Student: The target is a BlaI/MecI/CopY family transcriptional regulator from Eubacteriales: MAEIQLGVIEARYADMIWAHEPVTSSELVKMTAVEFNWKRTTAHNVLRRLIDKGLFRNENGVVTAVISRDEFYSMQSRQYVEDTFDGSLPAFLAAFMQGGKITADEAEEIRRMIDRAEE

The starting minibinder is: SKLLQIFLNMLREIADNPDMDPDELIRLIIDWAESVVEEVDGDPDTEEDYKALFKDALKRLKKAAGKSPSAFEPAFNQFFAIFMRFLREQQ

Predicted structure:
Amino acid sequence: MAEIQLGVIEARYADMIWAHEPVTSSELVKMTAVEFNWKRTTAHNVLRRLIDKGLFRNENGVVTAVISRDEFYSMQSRQYVEDTFDGSLPAFLAAFMQGGKITADEAEEIRRMIDRAEE
Amino acid sequence: SKLLQIFLNMLREIADNPDMDPDELIRLIIDWAESVVEEVDGDPDTEEDYKALFKDALKRLKKAAGKSPSAFEPAFNQFFAIFMRFLREQQ
């Protein structure tokens, strides 16, 4: 799956939109002016970039999510683990948090991840 | 990097303690996330927007910690993704 990359400013704006959607672009201009000290043009330009990246859509001035916050960060965290470490660390931790036990094979996988990161 | 070592130390504790219960794991993850934010917030070379992003993600993570593992996982995914992106940008 193609990786969607967000700059830090885009990530902050996306968090705001996800917390308030459905939300009008006019409301977002007001909110970003208060919270980020952004000009109207900045709010519009960054929103356009987020829409172009496929995270949101604007229909008749109302902005909604195409990809939810949980979906986006689940994909991002999985991709980083696969790119940097062997295995799916977030999915493993989720199973463990739900009362699962670490097998000897899983513990060894974690140790291999540590060794590779220290190389 | 110091941030990478903080993460690896958390992974070592998990690997060394396979019988850790979910509450202990959640606390370990929170302790790690707090250490990350302390390091990031204390670095004058880090962009203020990054500091804010980490602090907000930590707040969401702590709020989720008192609920259930299924409520905690999305917040962890967000914090972890921000952390890994930050590490990659430092290289």
């Amino acid at each position: 799956m193609a990786e969607i990359q967000l700059g830090v400013i885009e990530a902050r704006y996306a968090d705001m939109i996800w917390a308030h959607e459905p939300v009008t672009s006019s409301e977002l201009v007001k909110m970003t002016a208060v919270e980020f000290n952004w000009k109207r043009t900045t709010a519009h330009n960054v929103l356009r970039r987020l829409i172009d990246k496929g995270l949101f859509r604007n229909e008749n001035g109302v902005v909604t999510a195409v990809i939810s916050r949980d979906e986006f960060y689940s994909m991002q965290s999985r991709q980083y683990v696969e790119d940097t470490f062997d295995g799916s660390l977030p999915a493993f931790l989720a199973a463990f948090m739900q009362g699962g036990k670490i097998t000897a094979d899983e513990a060894e996988e974690i140790r291999r991840m540590i060794d590779r990161a220290e190389e | 990097s110091k941030l990478l070592q903080i993460f690896l130390n958390m992974l070592r504790e998990i690997a060394d303690n396979p019988d850790m219960d979910p509450d202990e794991l959640i606390r370990l993850i929170i302790d790690w996330a707090e250490s990350v934010v302390e390091e990031v917030d204390g670095d004058p070379d880090t962009e203020e927007d990054y500091k804010a992003l980490f602090k907000d993600a930590l707040k969401r993570l702590k709020k989720a910690a008192g609920k259930s593992p299924s409520a905690f996982e999305p917040a962890f995914n967000q914090f972890f993704a921000i952390f890994m992106r930050f590490l990659r940008e430092q290289q």

Where do they meet?

Tutor: Binder helix 1 lies against the target's C-terminal helix, around I114, and helix 2 meets target M97. Helices 3 and 4 cover target V8, R12 and the stretch from Y73 to F85. Every structure and effect on binding described here comes from computation, not experiment. Each mutant is compared with the reference, the best design so far.

Student: What does N77F do in binder helix 4?

Tutor: Predicted binding is unchanged, so the reference stays. Asparagine touches target Y73, S74 and S77, hydrogen bonding to S77. Phenylalanine keeps the S74 contact and a backbone hydrogen bond to S77, but finds no new hydrophobic partner.

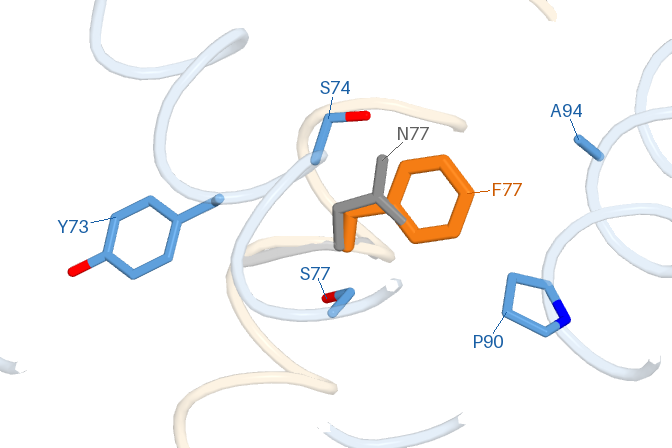
N77F near target Y73, S74 and S77, with the old side chain gray, the new one orange and target residues blue. In every panel, a dashed line is a polar contact in that particular model; a bond that most other predictions lack is treated as absent in the text.

Student: And L3P, Q78R, R85M and R88Q together?

Tutor: They are predicted to be harmless, but are not kept. Position 78 trades a hydrogen bond with target D15 for a salt bridge, while 88 loses its salt bridge to target D83. M85 touches target V8 instead of bonding to the L6 backbone, and position 3 makes no lasting contact. Gains and losses may cancel.

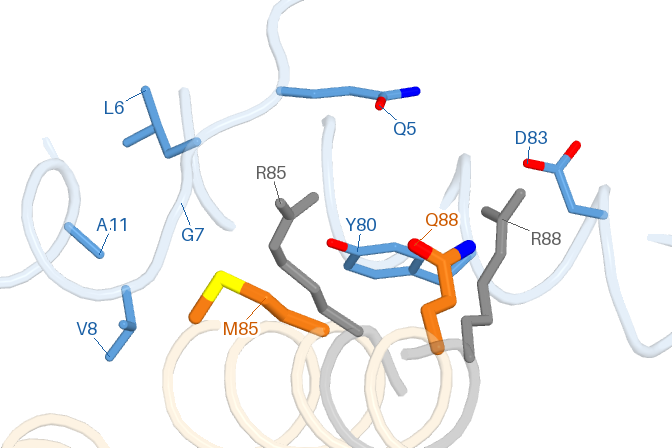
R85M and R88Q near target L6, V8, Y80 and D83.

Student: What about D16W, N17K, N77Y and M84D?

Tutor: This mutant ranks lower, with no reliably placed complex. It removes D16's salt bridge to target R111 and puts a charge where M84 meets target Y80, T84 and F85. Either could hurt, but neither is isolated.

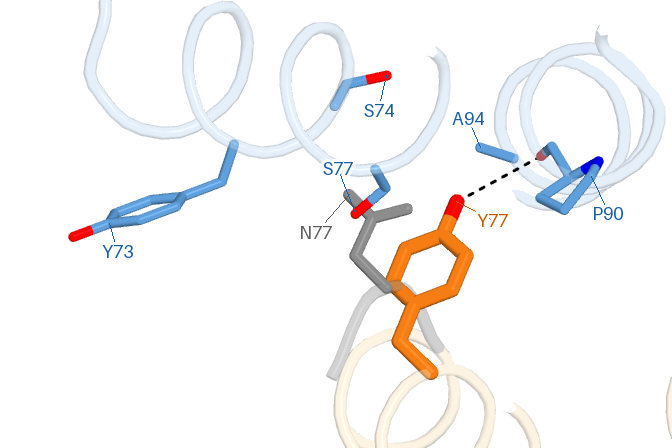
N77Y near target Y73, S74 and S77.

Student: A52V, in helix 3?

Tutor: It ranks about the same and is dropped. Valine rests against target R12, which alanine only grazes, but binder F80 loses contact with target P90.

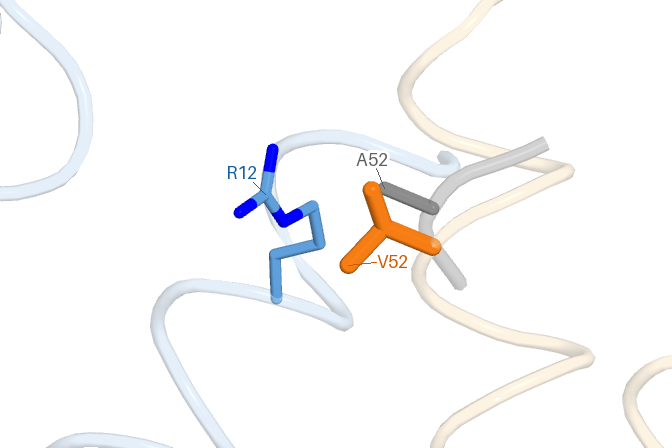
A52V beside target R12.

Student: How do M20R, D21S, D49S and R85M fare?

Tutor: Predicted binding is improved, making this the reference. In helix 3, S49 hydrogen bonds to target R12, replacing a salt bridge. Loop residue 20 loosens against target F96, 21 stays out of contact, and 85 loses its bond to the target L6 backbone. These contacts don't explain the gain, and no single substitution can be credited.

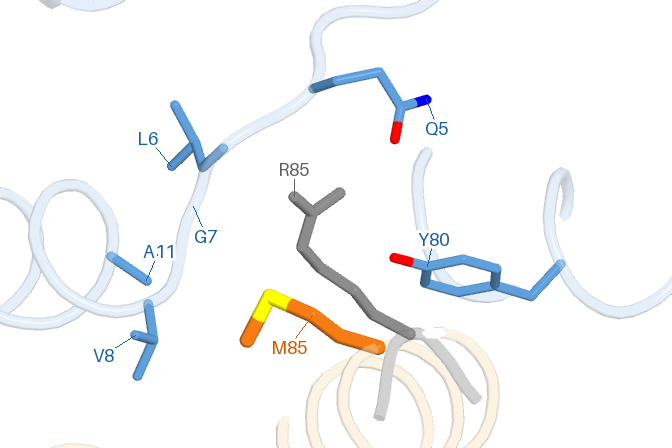
R85M near target L6, V8 and Y80.

Student: A81M, in helix 4?

Tutor: That is expected to hurt. Alanine touches target Y73; methionine also reaches Q76 and S77, while binder M84 loses target T84. The extra bulk may disturb how the helix sits.

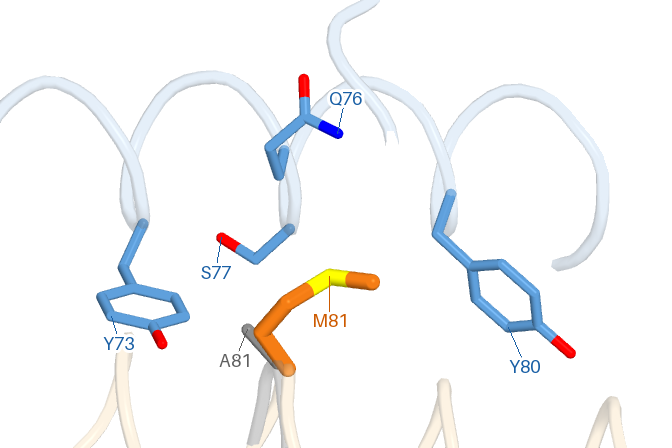
A81M near target Y73, Q76 and S77.

Student: What does N77F do on this reference?

Tutor: Here it is predicted to boost binding, and it is kept. The ring now reaches target L93 and M97, hydrophobic partners that suit it better than asparagine. Binder M10, L11 and I14 gain contact with target F96, although L25 loses it and two polar links to target D15 disappear. The four substitutions already adopted apparently permit a different fit.

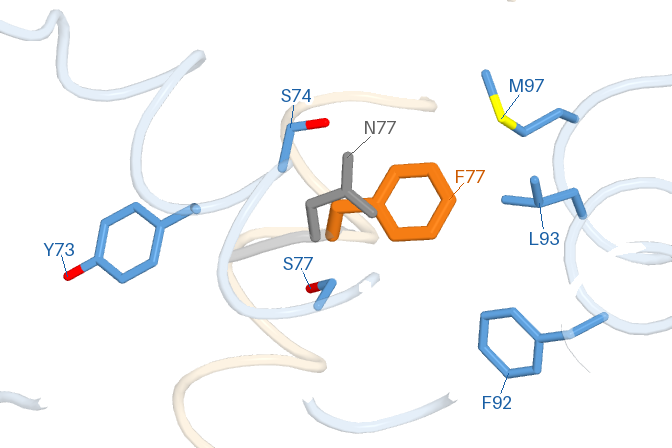
N77F near target S77, L93 and M97.

Student: A15I, L53Y, R60I and F76M?

Tutor: Predicted binding is greatly reduced, and the binder's placement is uncertain. In the reference, A15 sits against target A107, I110 and R111, L53 against target V8, A11 and R12, and F76 against target F92 and F96. Enlarging the first two might cause crowding, outweighing any relief from removing R60's charge beside target R69.

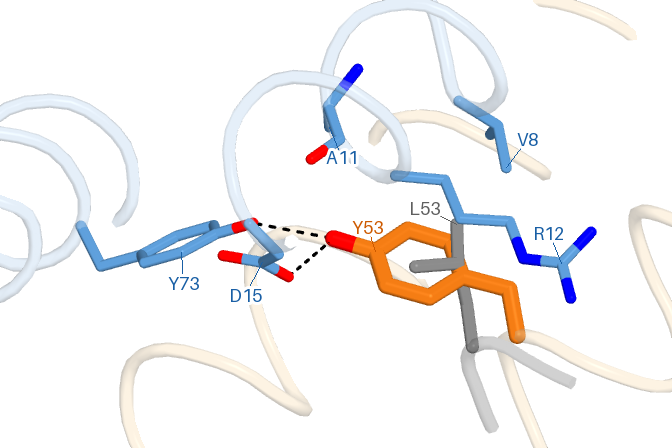
L53Y near target V8, A11 and R12.

Student: And Q78R alone?

Tutor: It ranks far lower, with no dependable arrangement. Glutamine hydrogen bonds to target R69 and touches Y73. Arginine may be repelled by R69 in this fit, whereas in the earlier combination it pairs with target D15.

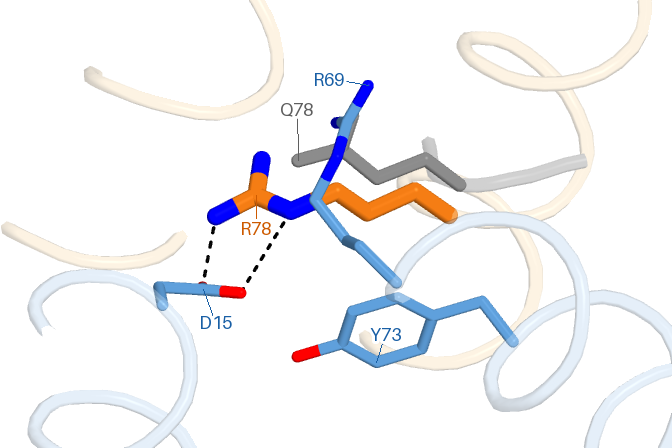
Q78R near target D15, R69 and Y73.

Student: L8I, in helix 1?

Tutor: It is predicted to diminish binding sharply. Both isomers touch target I114, A117 and E118, but binder M10, L11 and I14 all lose target F96, despite gains elsewhere. Isoleucine branches closer to the backbone and may shift the helix.

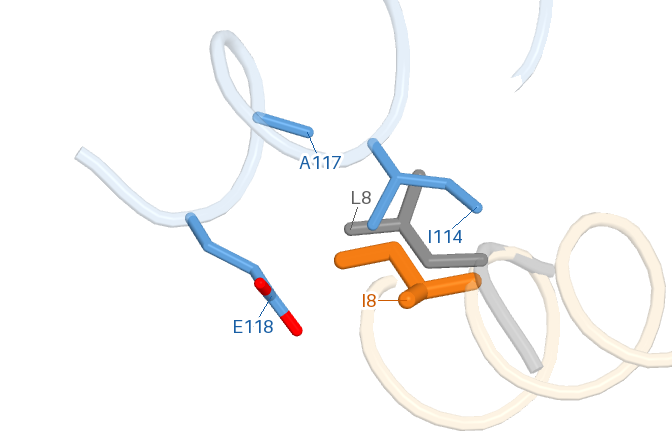
L8I near target I114, A117 and E118.

Student: M84F, in helix 4?

Tutor: Expect it to hurt badly, according to the prediction. The ring keeps target Y80 and exchanges T84 for F85, while binder M10 and L11 lose target F96. A rigid ring may fit less readily than flexible methionine.

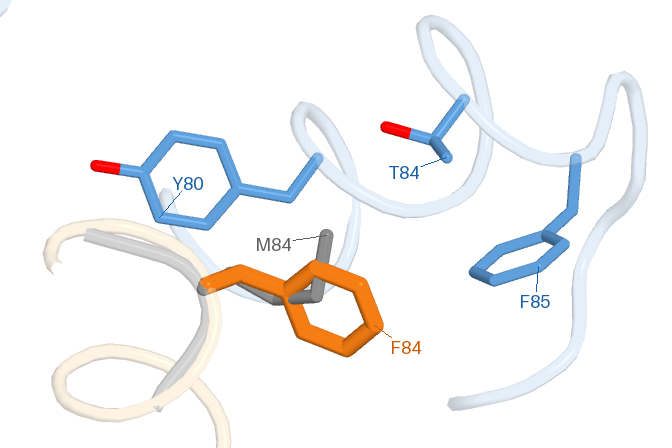
M84F near target Y80, T84 and F85.

Student: What about L4V, R12K, A15R and F76R?

Tutor: The mutant ranks far lower and yields no trustworthy complex. Arginine at 15 would approach positive target R111, and at 76 would replace aromatic packing on target F92 and F96 with a charge. Binder R12's salt bridge to target E118 may also suffer. The effects cannot be separated.

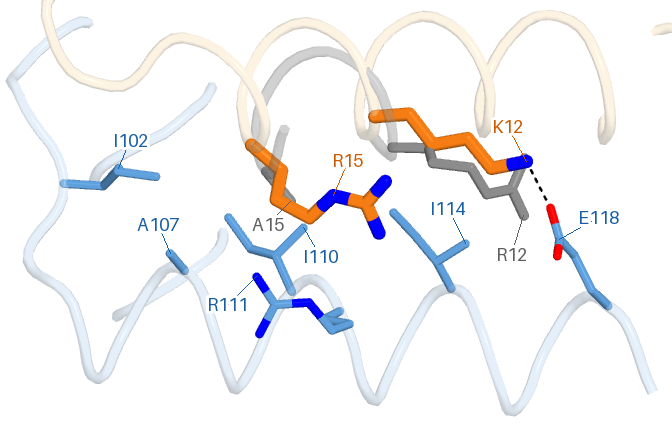
A15R and R12K near target R111, I114 and E118.

Student: L8F, R12K, A52I and F80H?

Tutor: Together they are predicted to be very harmful, leaving the new contacts unclear. Phenylalanine may be too large for L8's place beside target A117, and histidine too polar for F80's place against target V81 and F92.

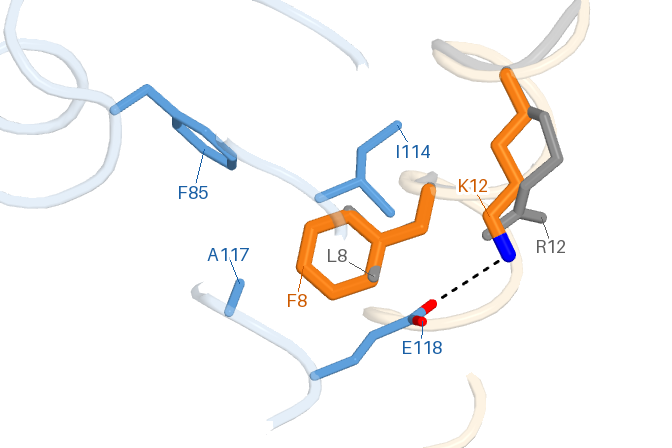
L8F and R12K near target I114, A117 and E118.

Student: Q5N, Y50T, F77Q and E89D?

Tutor: Predicted binding is much reduced, without a convincing docking. Binder Q5 and E89 only brush the target, so the likelier causes are losing Y50's ring against target V8 and F77's against target L93 and M97.

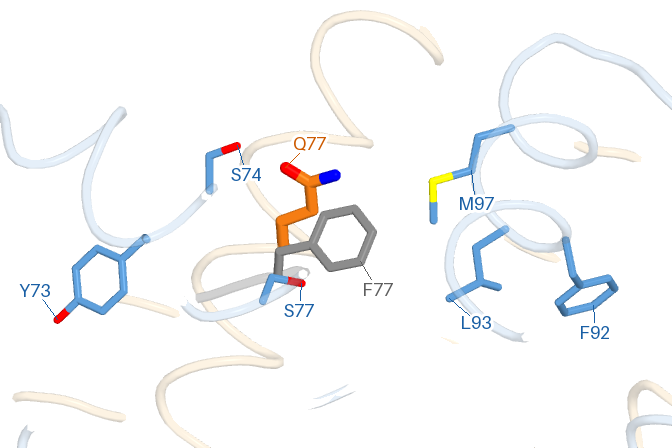
F77Q near target S77, L93 and M97.

Student: And F77G by itself?

Tutor: It ranks far lower, with no settled placement. This isolates position 77: glycine removes the side chain that reaches target L93 and M97, and its flexibility may also weaken helix 4.

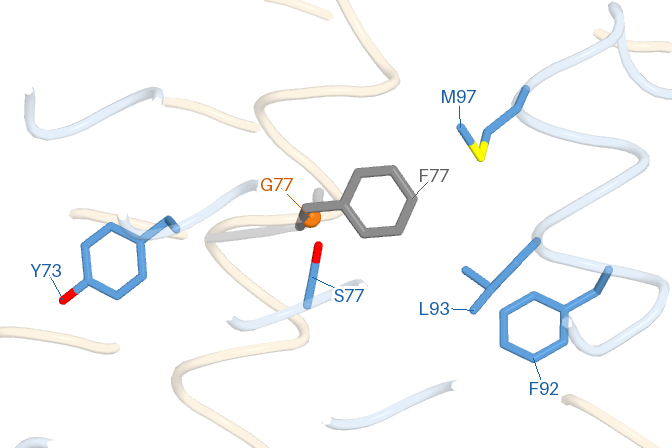
F77G near target S77, L93 and M97.

Student: L25Q, in helix 2?

Tutor: It is predicted to be helpful and joins the reference. Leucine simply touches target G100. Glutamine keeps that contact and hydrogen bonds to the target A95 backbone, although binder Q78 loses its bond to target R69. An amide plausibly suits the backbone groups exposed where a target helix ends.

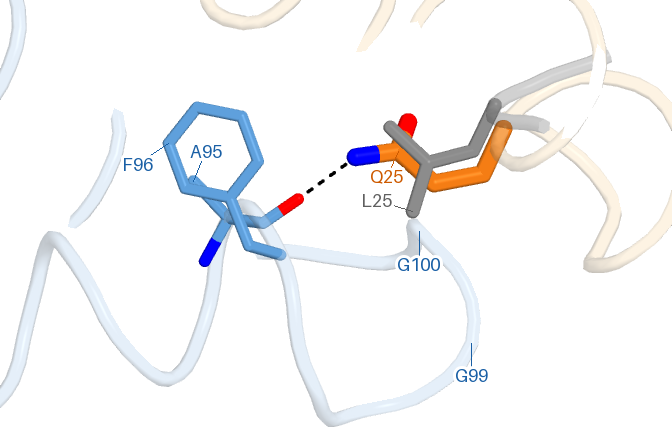
L25Q near target A95 and G100.

Student: What does Q78R do with Q25 in place?

Tutor: It is predicted to diminish binding greatly, and no reliable complex emerges. Here glutamine touches target Y73 without bonding to R69, so losing that bond cannot be the whole explanation. Arginine's size or charge probably conflicts with this fit.

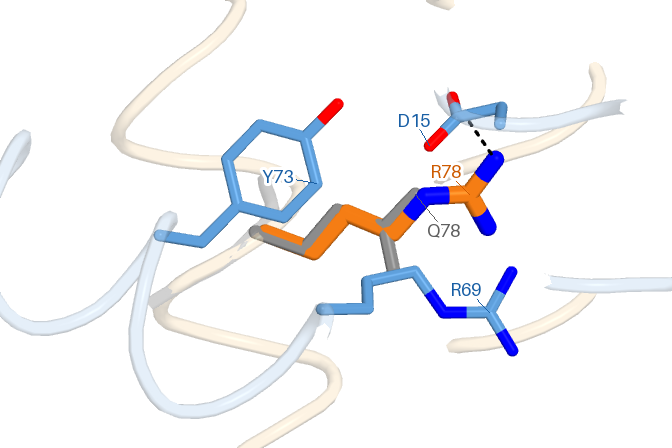
Q78R near target D15, R69 and Y73.

Student: Which design is best overall?

Tutor: The one carrying M20R, D21S, L25Q, D49S, N77F and R85M. It ranks far higher than the start, with a confidently predicted interface: SKLLQIFLNMLREIADNPDRSPDEQIRLIIDWAESVVEEVDGDPDTEESYKALFKDALKRLKKAAGKSPSAFEPAFFQFFAIFMMFLREQQ

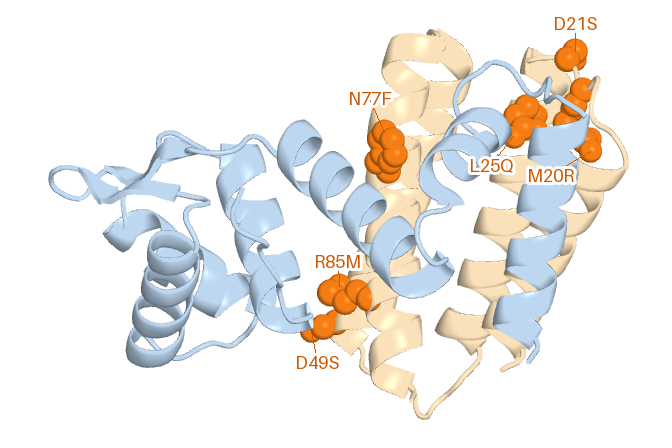
The final complex, with the target pale blue, the binder pale orange and side chains that differ from the start as orange spheres.

Student: What does this target want from a binder?

Tutor: The predictions favor a broad hydrophobic face. On helix 1, that means leucine at 8 against target I114 and A117, with M10, L11 and I14 around target F96. On helix 4, it means phenylalanine at 77 reaching target L93 and M97, a small residue at 81 and flexible methionine at 84. They also favor glutamine at 25, bonding to target backbone, and at 78.

Aromatic F76 and F80, small A15, and the salt bridges from binder R12 and D16 to target E118 and R111 look worth keeping, though they change only in combinations. In this fit, the predictions argue against arginine at 78, isoleucine at 8, extra bulk at 81 or 84, and removing the ring at 77.